# A helical minibinder against an FeS cluster biogenesis domain-containing protein

The surface that the binder covers on this FeS cluster biogenesis domain-containing protein comprises a short helical stretch, an N-terminal loop, two strands with a glycine-rich connection, and parts of neighbouring loops. Aromatic rings and prolines lie among its charged side chains. The binder, 63 residues long, meets it with two helices.

Target sequence: MELHSGTFNPEDFPWQGLTLTPAAAAHIRELAAKQPGILGVRLSVKQTGCAGFGYVLDTVREPDKDDLVFEAEGAKLFVPLKAMPFIDGTEVDYVQEGLNQLFKFHNPKAQNECGCGESFGV

Starting binder: SPREAREFRGALRRLRRDNAAMADELERQAGEPDSPMRRWIADLRRRDARMAAALLRRAPELQ

Structure prediction before any mutation:
């Protein structure tokens, strides 16, 4: 049984939601265009040894049970319901660092963030 | 139905158990009482409880 399905509606829940910068949305659209069947990306968290939590980003072909969907500029960001208490309000960006381009996450609930942008501390 | 209610409650309990385990691990890492980290953990537990309450309100067959 699903606890929730469909597009996020902030009036139904006690959280504000996640956002995508234009650069992040553009890259998510690029990923979806590369391969048929990719709908967008999913952002979740796992515990790490670097200040508490690491972000986990996957491409999505099929939404997981209980995913919330945040849409911006034709891009879809999927987030498991259980991750929302940890990362609600996070802005997802896509930036260039040297020769690499990578997603960066700004989580207002974090007390600190690793310089790599792949984790946050509390 | 009674079966759907049991399955919904089971799914909700599992979701809450997973988040509680993450909060418990953070608490084991936390230092001094009343630290910012401990306050963050308490707030996380409150946010998780509010999520659970909202989900229960959307399932009227659960009573």

All structures and outcomes described here are computed predictions, and none comes from an experiment. Each step makes one or more replacements in the best design so far and is compared with that design.

## Binder helix 1 and the target's helical stretch

The first step, L15M, replaces a binder leucine that rests against target Leu3 and Lys82. Predicted affinity increases, and the replacement is carried forward. Met15 touches target Leu81, Lys82 and Pro85, while binder Arg14 gains a salt bridge to target Asp66, albeit near the like-charged Lys65. The flexible methionine may be easier to accommodate here than a branched leucine.

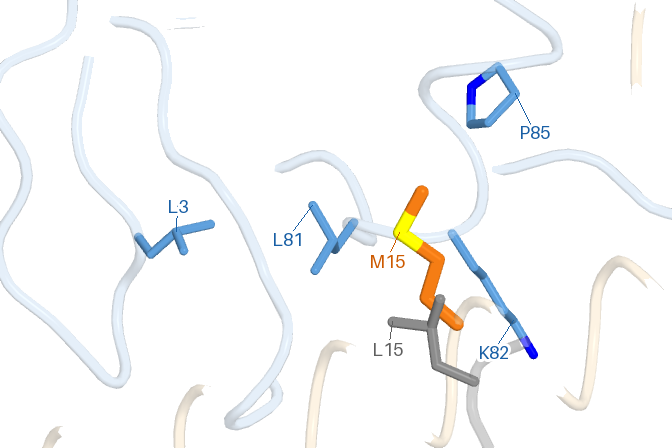
L15M beside target Leu3, Leu81, Lys82 and Pro85, with the old side chain gray, the new one orange and target residues blue. Dashes in these pictures mark polar contacts in a single prediction; the text goes by what most predictions agree on, which may be fewer bonds.

N19Y puts tyrosine in place of binder Asn19, which hydrogen-bonds to the backbone of target Lys82. The modelled interaction gets much weaker, so asparagine stays. The variant cannot be placed reliably on the target; plausibly, the long ring cannot reproduce the short amide's bond.

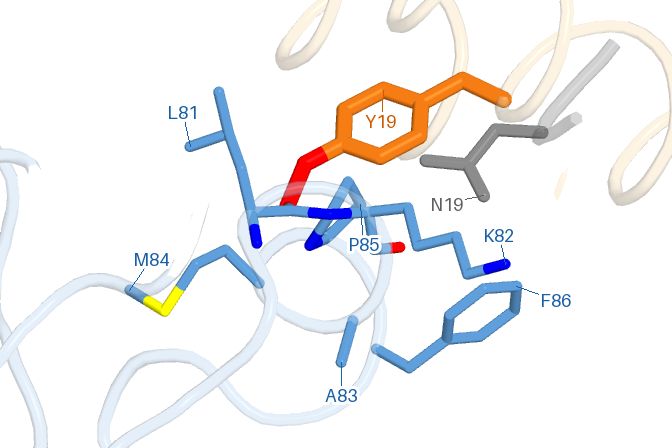
N19Y with the target stretch from Leu81 to Phe86.

With N19E, the same hydrogen-bonding asparagine becomes glutamate. This variant is predicted to bind far worse and is set aside. No dependable complex emerges, but a carboxylate cannot donate a hydrogen bond to a backbone carbonyl, which may be the asparagine's role.

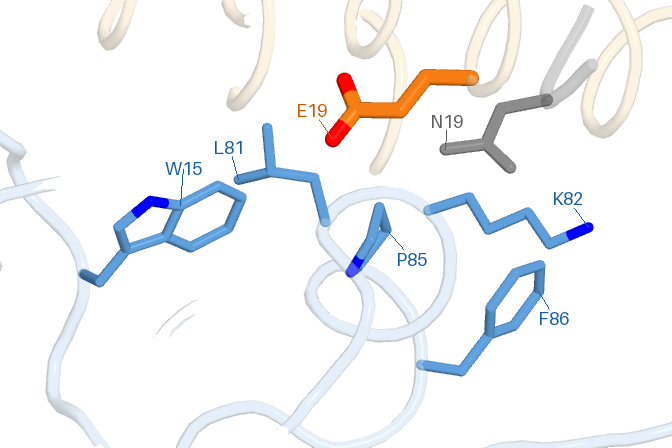
N19E near target Trp15, Leu81, Lys82, Pro85 and Phe86.

N19W offers tryptophan to the backbone of target Lys82 instead. Predicted affinity decreases sharply, and Asn19 is retained. The binding geometry is uncertain. Indole does have a donor, but probably holds it in the wrong place on too bulky a frame.

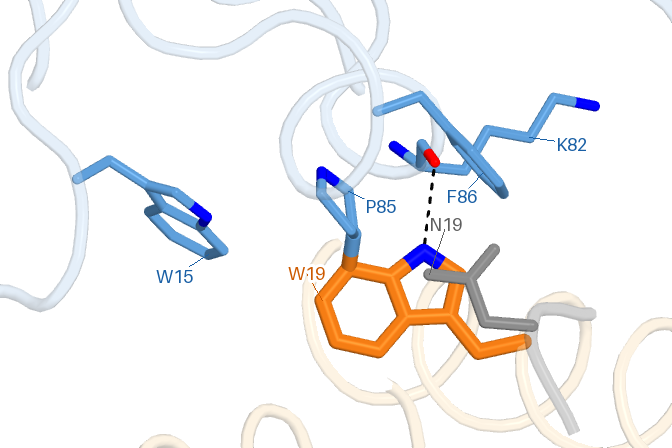
N19W alongside target Trp15, Lys82, Pro85 and Phe86.

## Around the target's helical stretch and N-terminal loop

A11W+R58N alters both binder helices: Ala11 lies against target Asp66, and Arg58, in helix 2, forms a salt bridge with target Asp12. By the model, the pair is much less likely to bind, and it is dropped. Trp11 reaches target Asp66 and Leu81, whereas Asn58 only grazes target Phe8, Asn9 and Asp12. The salt bridges from binder positions 14 and 58 both disappear, a possible cause, although neither replacement is tested alone.

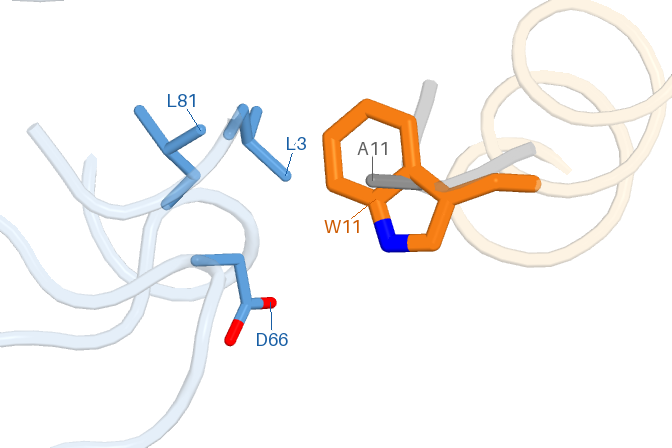
A11W with target Leu3, Asp66 and Leu81.

In M51Q+L62F, two residues of binder helix 2 change. Met51 nestles among target Trp15, Met84, Pro85 and Asp88, while Leu62 has no consistent partner. The modelled interaction becomes far weaker, and neither replacement is kept. There is no trustworthy arrangement to inspect. A polar amide may suit the largely nonpolar site poorly, but Phe62 could also contribute.

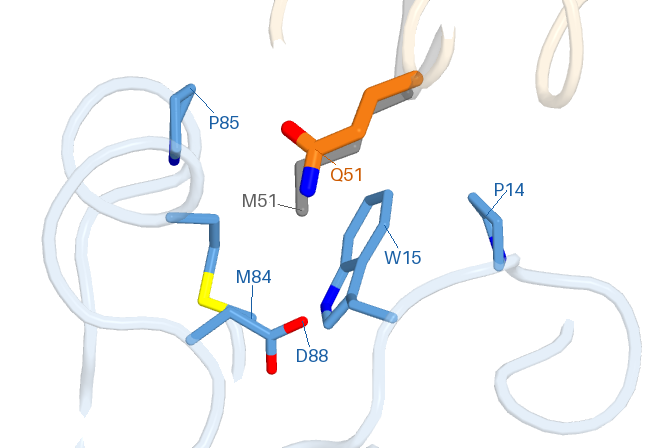
M51Q among target Pro14, Trp15, Met84, Pro85 and Asp88.

N19L exchanges the binder asparagine bonded to the backbone of target Lys82 for a nonpolar residue of similar size. Binding is predicted to be much worse, and the best design so far stands. Although the complex is unresolved, this suggests that bulk is not the whole explanation at position 19: all four alternatives lack a short amide donor.

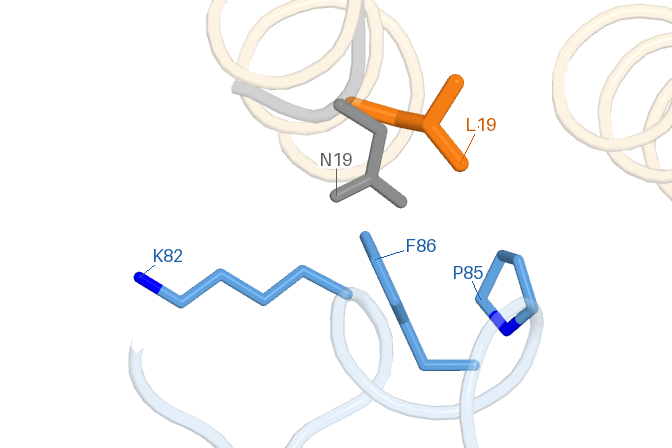
L19 of the N19L variant facing target Lys82, Pro85 and Phe86.

L55K introduces a charge in helix 2, where binder Leu55 leans on target Phe13 and Trp15. Predicted affinity falls steeply, so leucine remains. The model finds no convincing placement for the variant, and the cost of stripping water from a lysine in this hydrophobic patch is a likely reason.

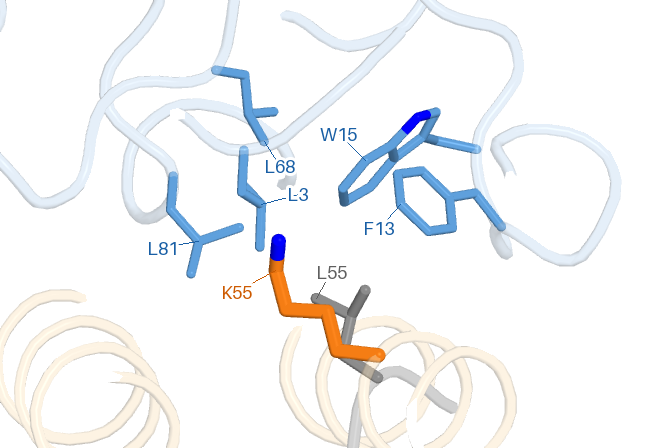
L55K laid onto the earlier design's pose, with target Leu3, Phe13, Trp15, Leu68 and Leu81.

M15G removes the binder side chain that contacts target Leu81, Lys82 and Pro85. Predicted affinity is essentially unchanged, and Met15 is kept. Gly15 merely brushes target Lys82; binder Glu7 gains a salt bridge to target Lys65 as binder Arg14 loses its own to target Asp66. Methionine's contacts thus appear dispensable, and its earlier advantage may have come partly from removing leucine.

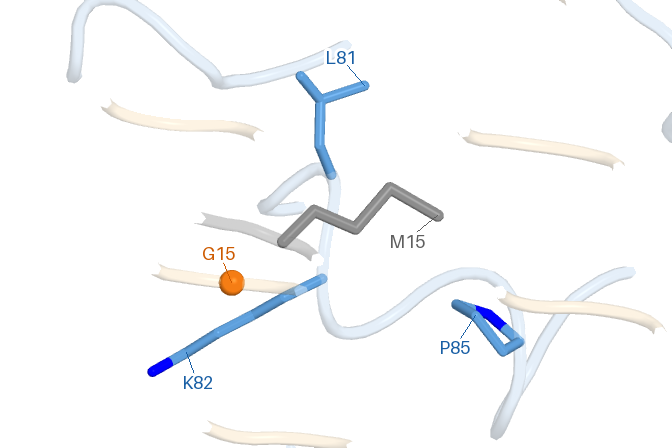
M15G opposite target Leu81, Lys82 and Pro85.

The step E25N+L55Y changes binder Glu25, in faint contact with target Gln47 from helix 1, and binder Leu55, against target Phe13 and Trp15. The modelled interaction gets weaker, and the pair is discarded. Asn25 hydrogen-bonds to target Gln47, and Tyr55 spreads over target Phe13, Pro14, Trp15 and Leu81. These added contacts do not explain the decline.

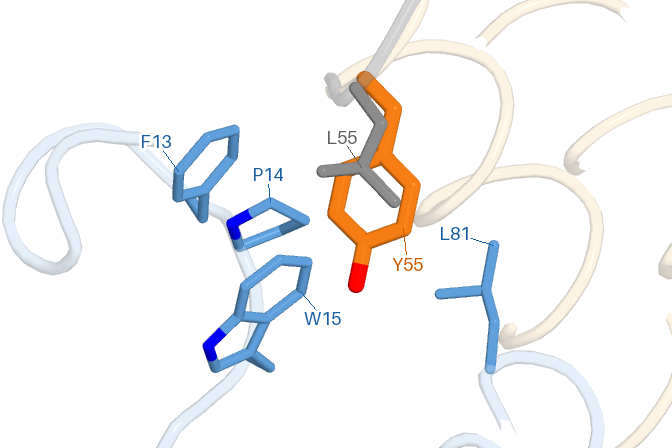
L55Y with target Phe13, Pro14, Trp15 and Leu81.

D48L+R58Y replaces two charged residues of binder helix 2: Asp48, which touches target Pro85, and Arg58, the salt-bridge partner of target Asp12. The model makes this variant far less likely to bind, and both original residues stay. Its position on the target is uncertain. Loss of the charge pair may matter, but cannot be separated from the change at position 48.

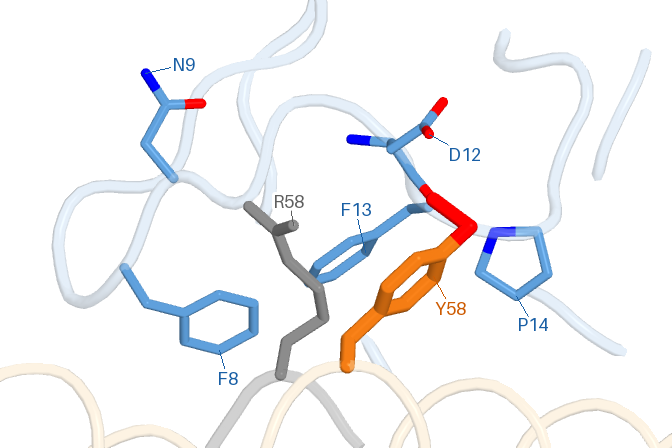
R58Y near target Phe8, Asn9, Asp12, Phe13 and Pro14.

F8L trims the binder's Phe8, which meets target Leu3 from early in helix 1. The variant is predicted to bind better and becomes the best design so far. Leu8 contacts target Met1, binder Asn19 now also presses against target Lys82, and binder Ala11 eases away from target Asp66. A smaller side chain may let the helix settle more comfortably.

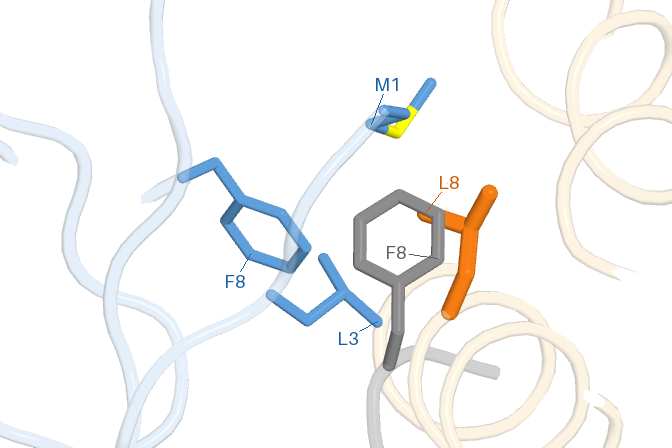
F8L beside the target's Met1, Leu3 and Phe8.

## The target's glycine-rich loop and adjoining strands

M37S shortens a methionine near the start of binder helix 2 that lies on target Ala51 and Val122. The modelled interaction is about as strong as before, and Met37 stays. Ser37 hydrogen-bonds to the backbone of target Val122, perhaps offsetting the lost nonpolar contact.

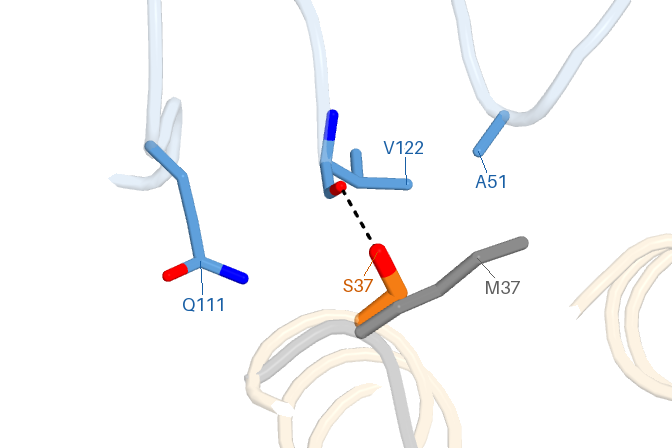
M37S with target Ala51, Gln111 and Val122.

A11S+L26E acts on binder helix 1, where Ala11 skims target Asp66 and Leu81, and Leu26 sits against target Phe53. A large decrease in predicted affinity follows, and the pair is not adopted. No reliable binding mode is found. A carboxylate beside the aromatic ring could be costly, though the serine's share is unknown.

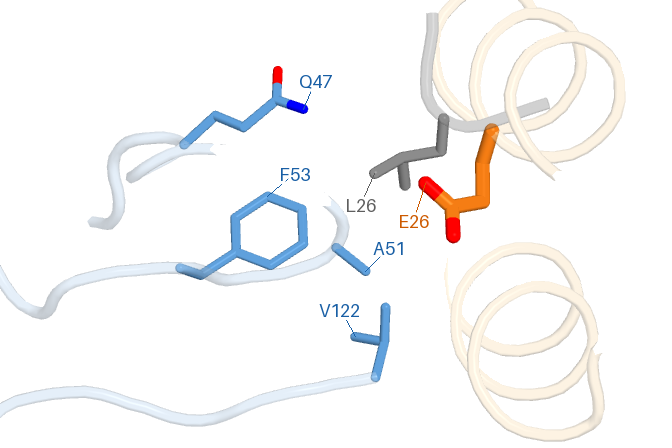
L26E laid onto the earlier design's pose, with target Gln47, Ala51, Phe53 and Val122.

L26M+L44M replaces two binder leucines, Leu26 against target Phe53 and Leu44, in helix 2, against target Pro85 and Phe86. The modelled interaction gets stronger, and both methionines are carried forward. Met26 lies against target Gly52, while Met44 keeps the leucine's partners. Binder Met22 also gains contact with target Val45 and Lys46, and binder Glu25 with target Gln47. Flexible nonpolar chains may seat helix 1 better along this strand, but the credit belongs to the pair.

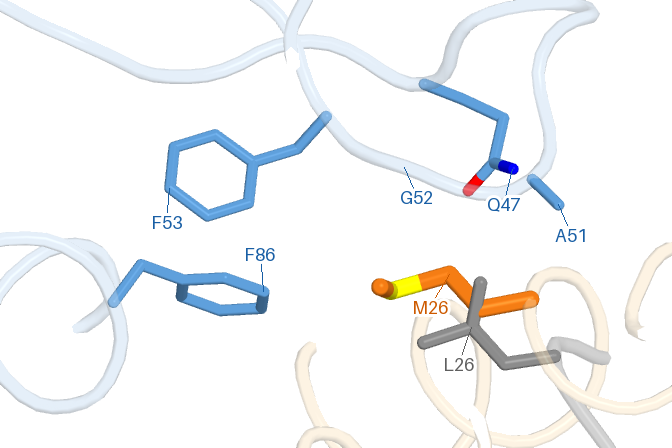
L26M among target Gln47, Ala51, Gly52, Phe53 and Phe86.

## The aromatic patch around target Phe13 and Trp15

In L8W+R58K, binder Leu8, now without a persistent target contact, changes together with binder Arg58, which touches target Asp12. The result is predicted to bind far worse and is not retained. Trp8 meets target Leu3, Phe8 and Phe13, and Lys58 still touches target Asp12. However, binder Met15 loses target Pro85, and binder Met22 loses target Val45 and Lys46, suggesting that the pair disturbs the seating of helix 1.

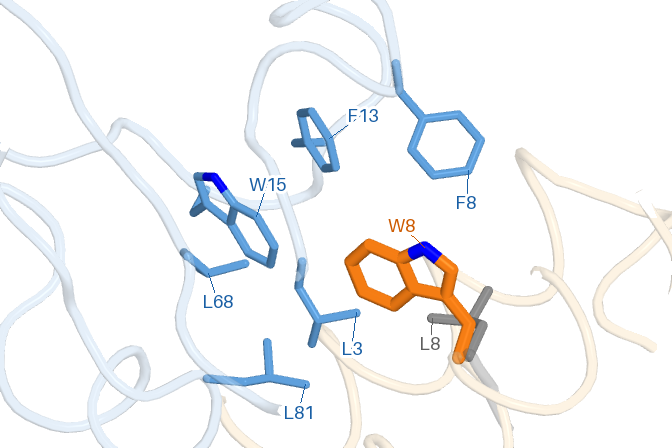
L8W with target Leu3, Phe8, Phe13, Trp15, Leu68 and Leu81.

M51A cuts back the binder methionine that spans target Pro14, Trp15, Met84, Pro85 and Asp88. Predicted affinity decreases greatly, so Met51 is preserved. Ala51 reaches only target Trp15, and the binder shifts: its Met26 gains target Phe53, but its Met15 leaves target Pro85 and its Met22 leaves target Val45 and Lys46. The long side chain probably anchors the binder between the target's N-terminal loop and helical stretch.

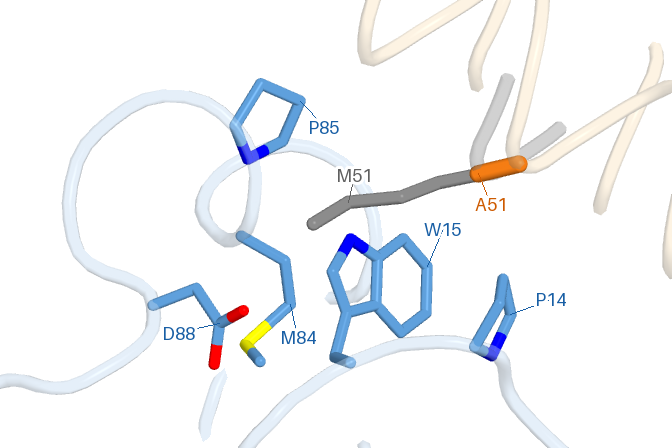
M51A amid target Pro14, Trp15, Met84, Pro85 and Asp88.

## The interface as a whole

The best design overall carries F8L+L15M+L26M+L44M. It is predicted to bind far better than the starting design, with a confidently modelled interface.

Its sequence: SPREARELRGALRRMRRDNAAMADEMERQAGEPDSPMRRWIADMRRRDARMAAALLRRAPELQ

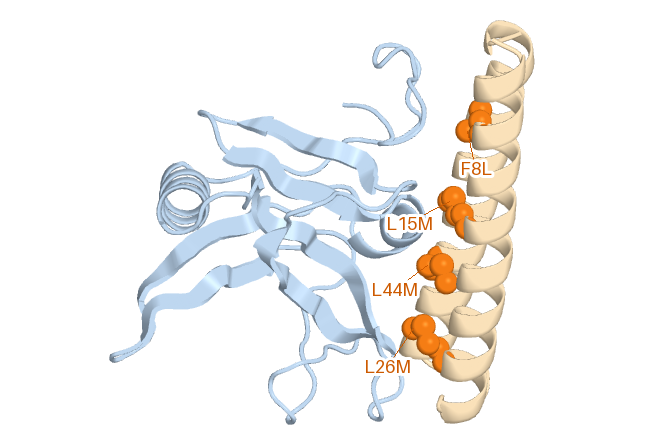
The whole final complex, with the target pale blue, the binder pale orange and side chains that differ from the start as orange spheres.

The predictions favor a binder that surrounds target Pro85 and Phe86 with nonpolar side chains while hydrogen-bonding to exposed backbone. Single replacements give the clearest guidance: a short amide at binder position 19 for the backbone of target Lys82, a long hydrophobic chain at 51, and leucine rather than lysine at 55 beside target Trp15. Binder Met22, Trp40 and Arg47 also line the interface, the latter two bonding to the backbones of target Lys109 and Pro85 respectively, but these three are never varied.

The model also prefers leucine to phenylalanine at binder position 8, and methionines jointly at 26 and 44, while tolerating glycine at 15 and serine at 37. Keeping binder Arg58 near target Asp12 and avoiding charge at binder position 26 seem prudent, although both points rest on paired replacements. Large aromatics at binder positions 8, 11 and 55 deserve similar caution, since each adds contacts within a pair that lowers predicted affinity. Above all, the predictions argue against replacing the binder's Asn19, shortening its Met51 or putting a positive charge in place of its Leu55.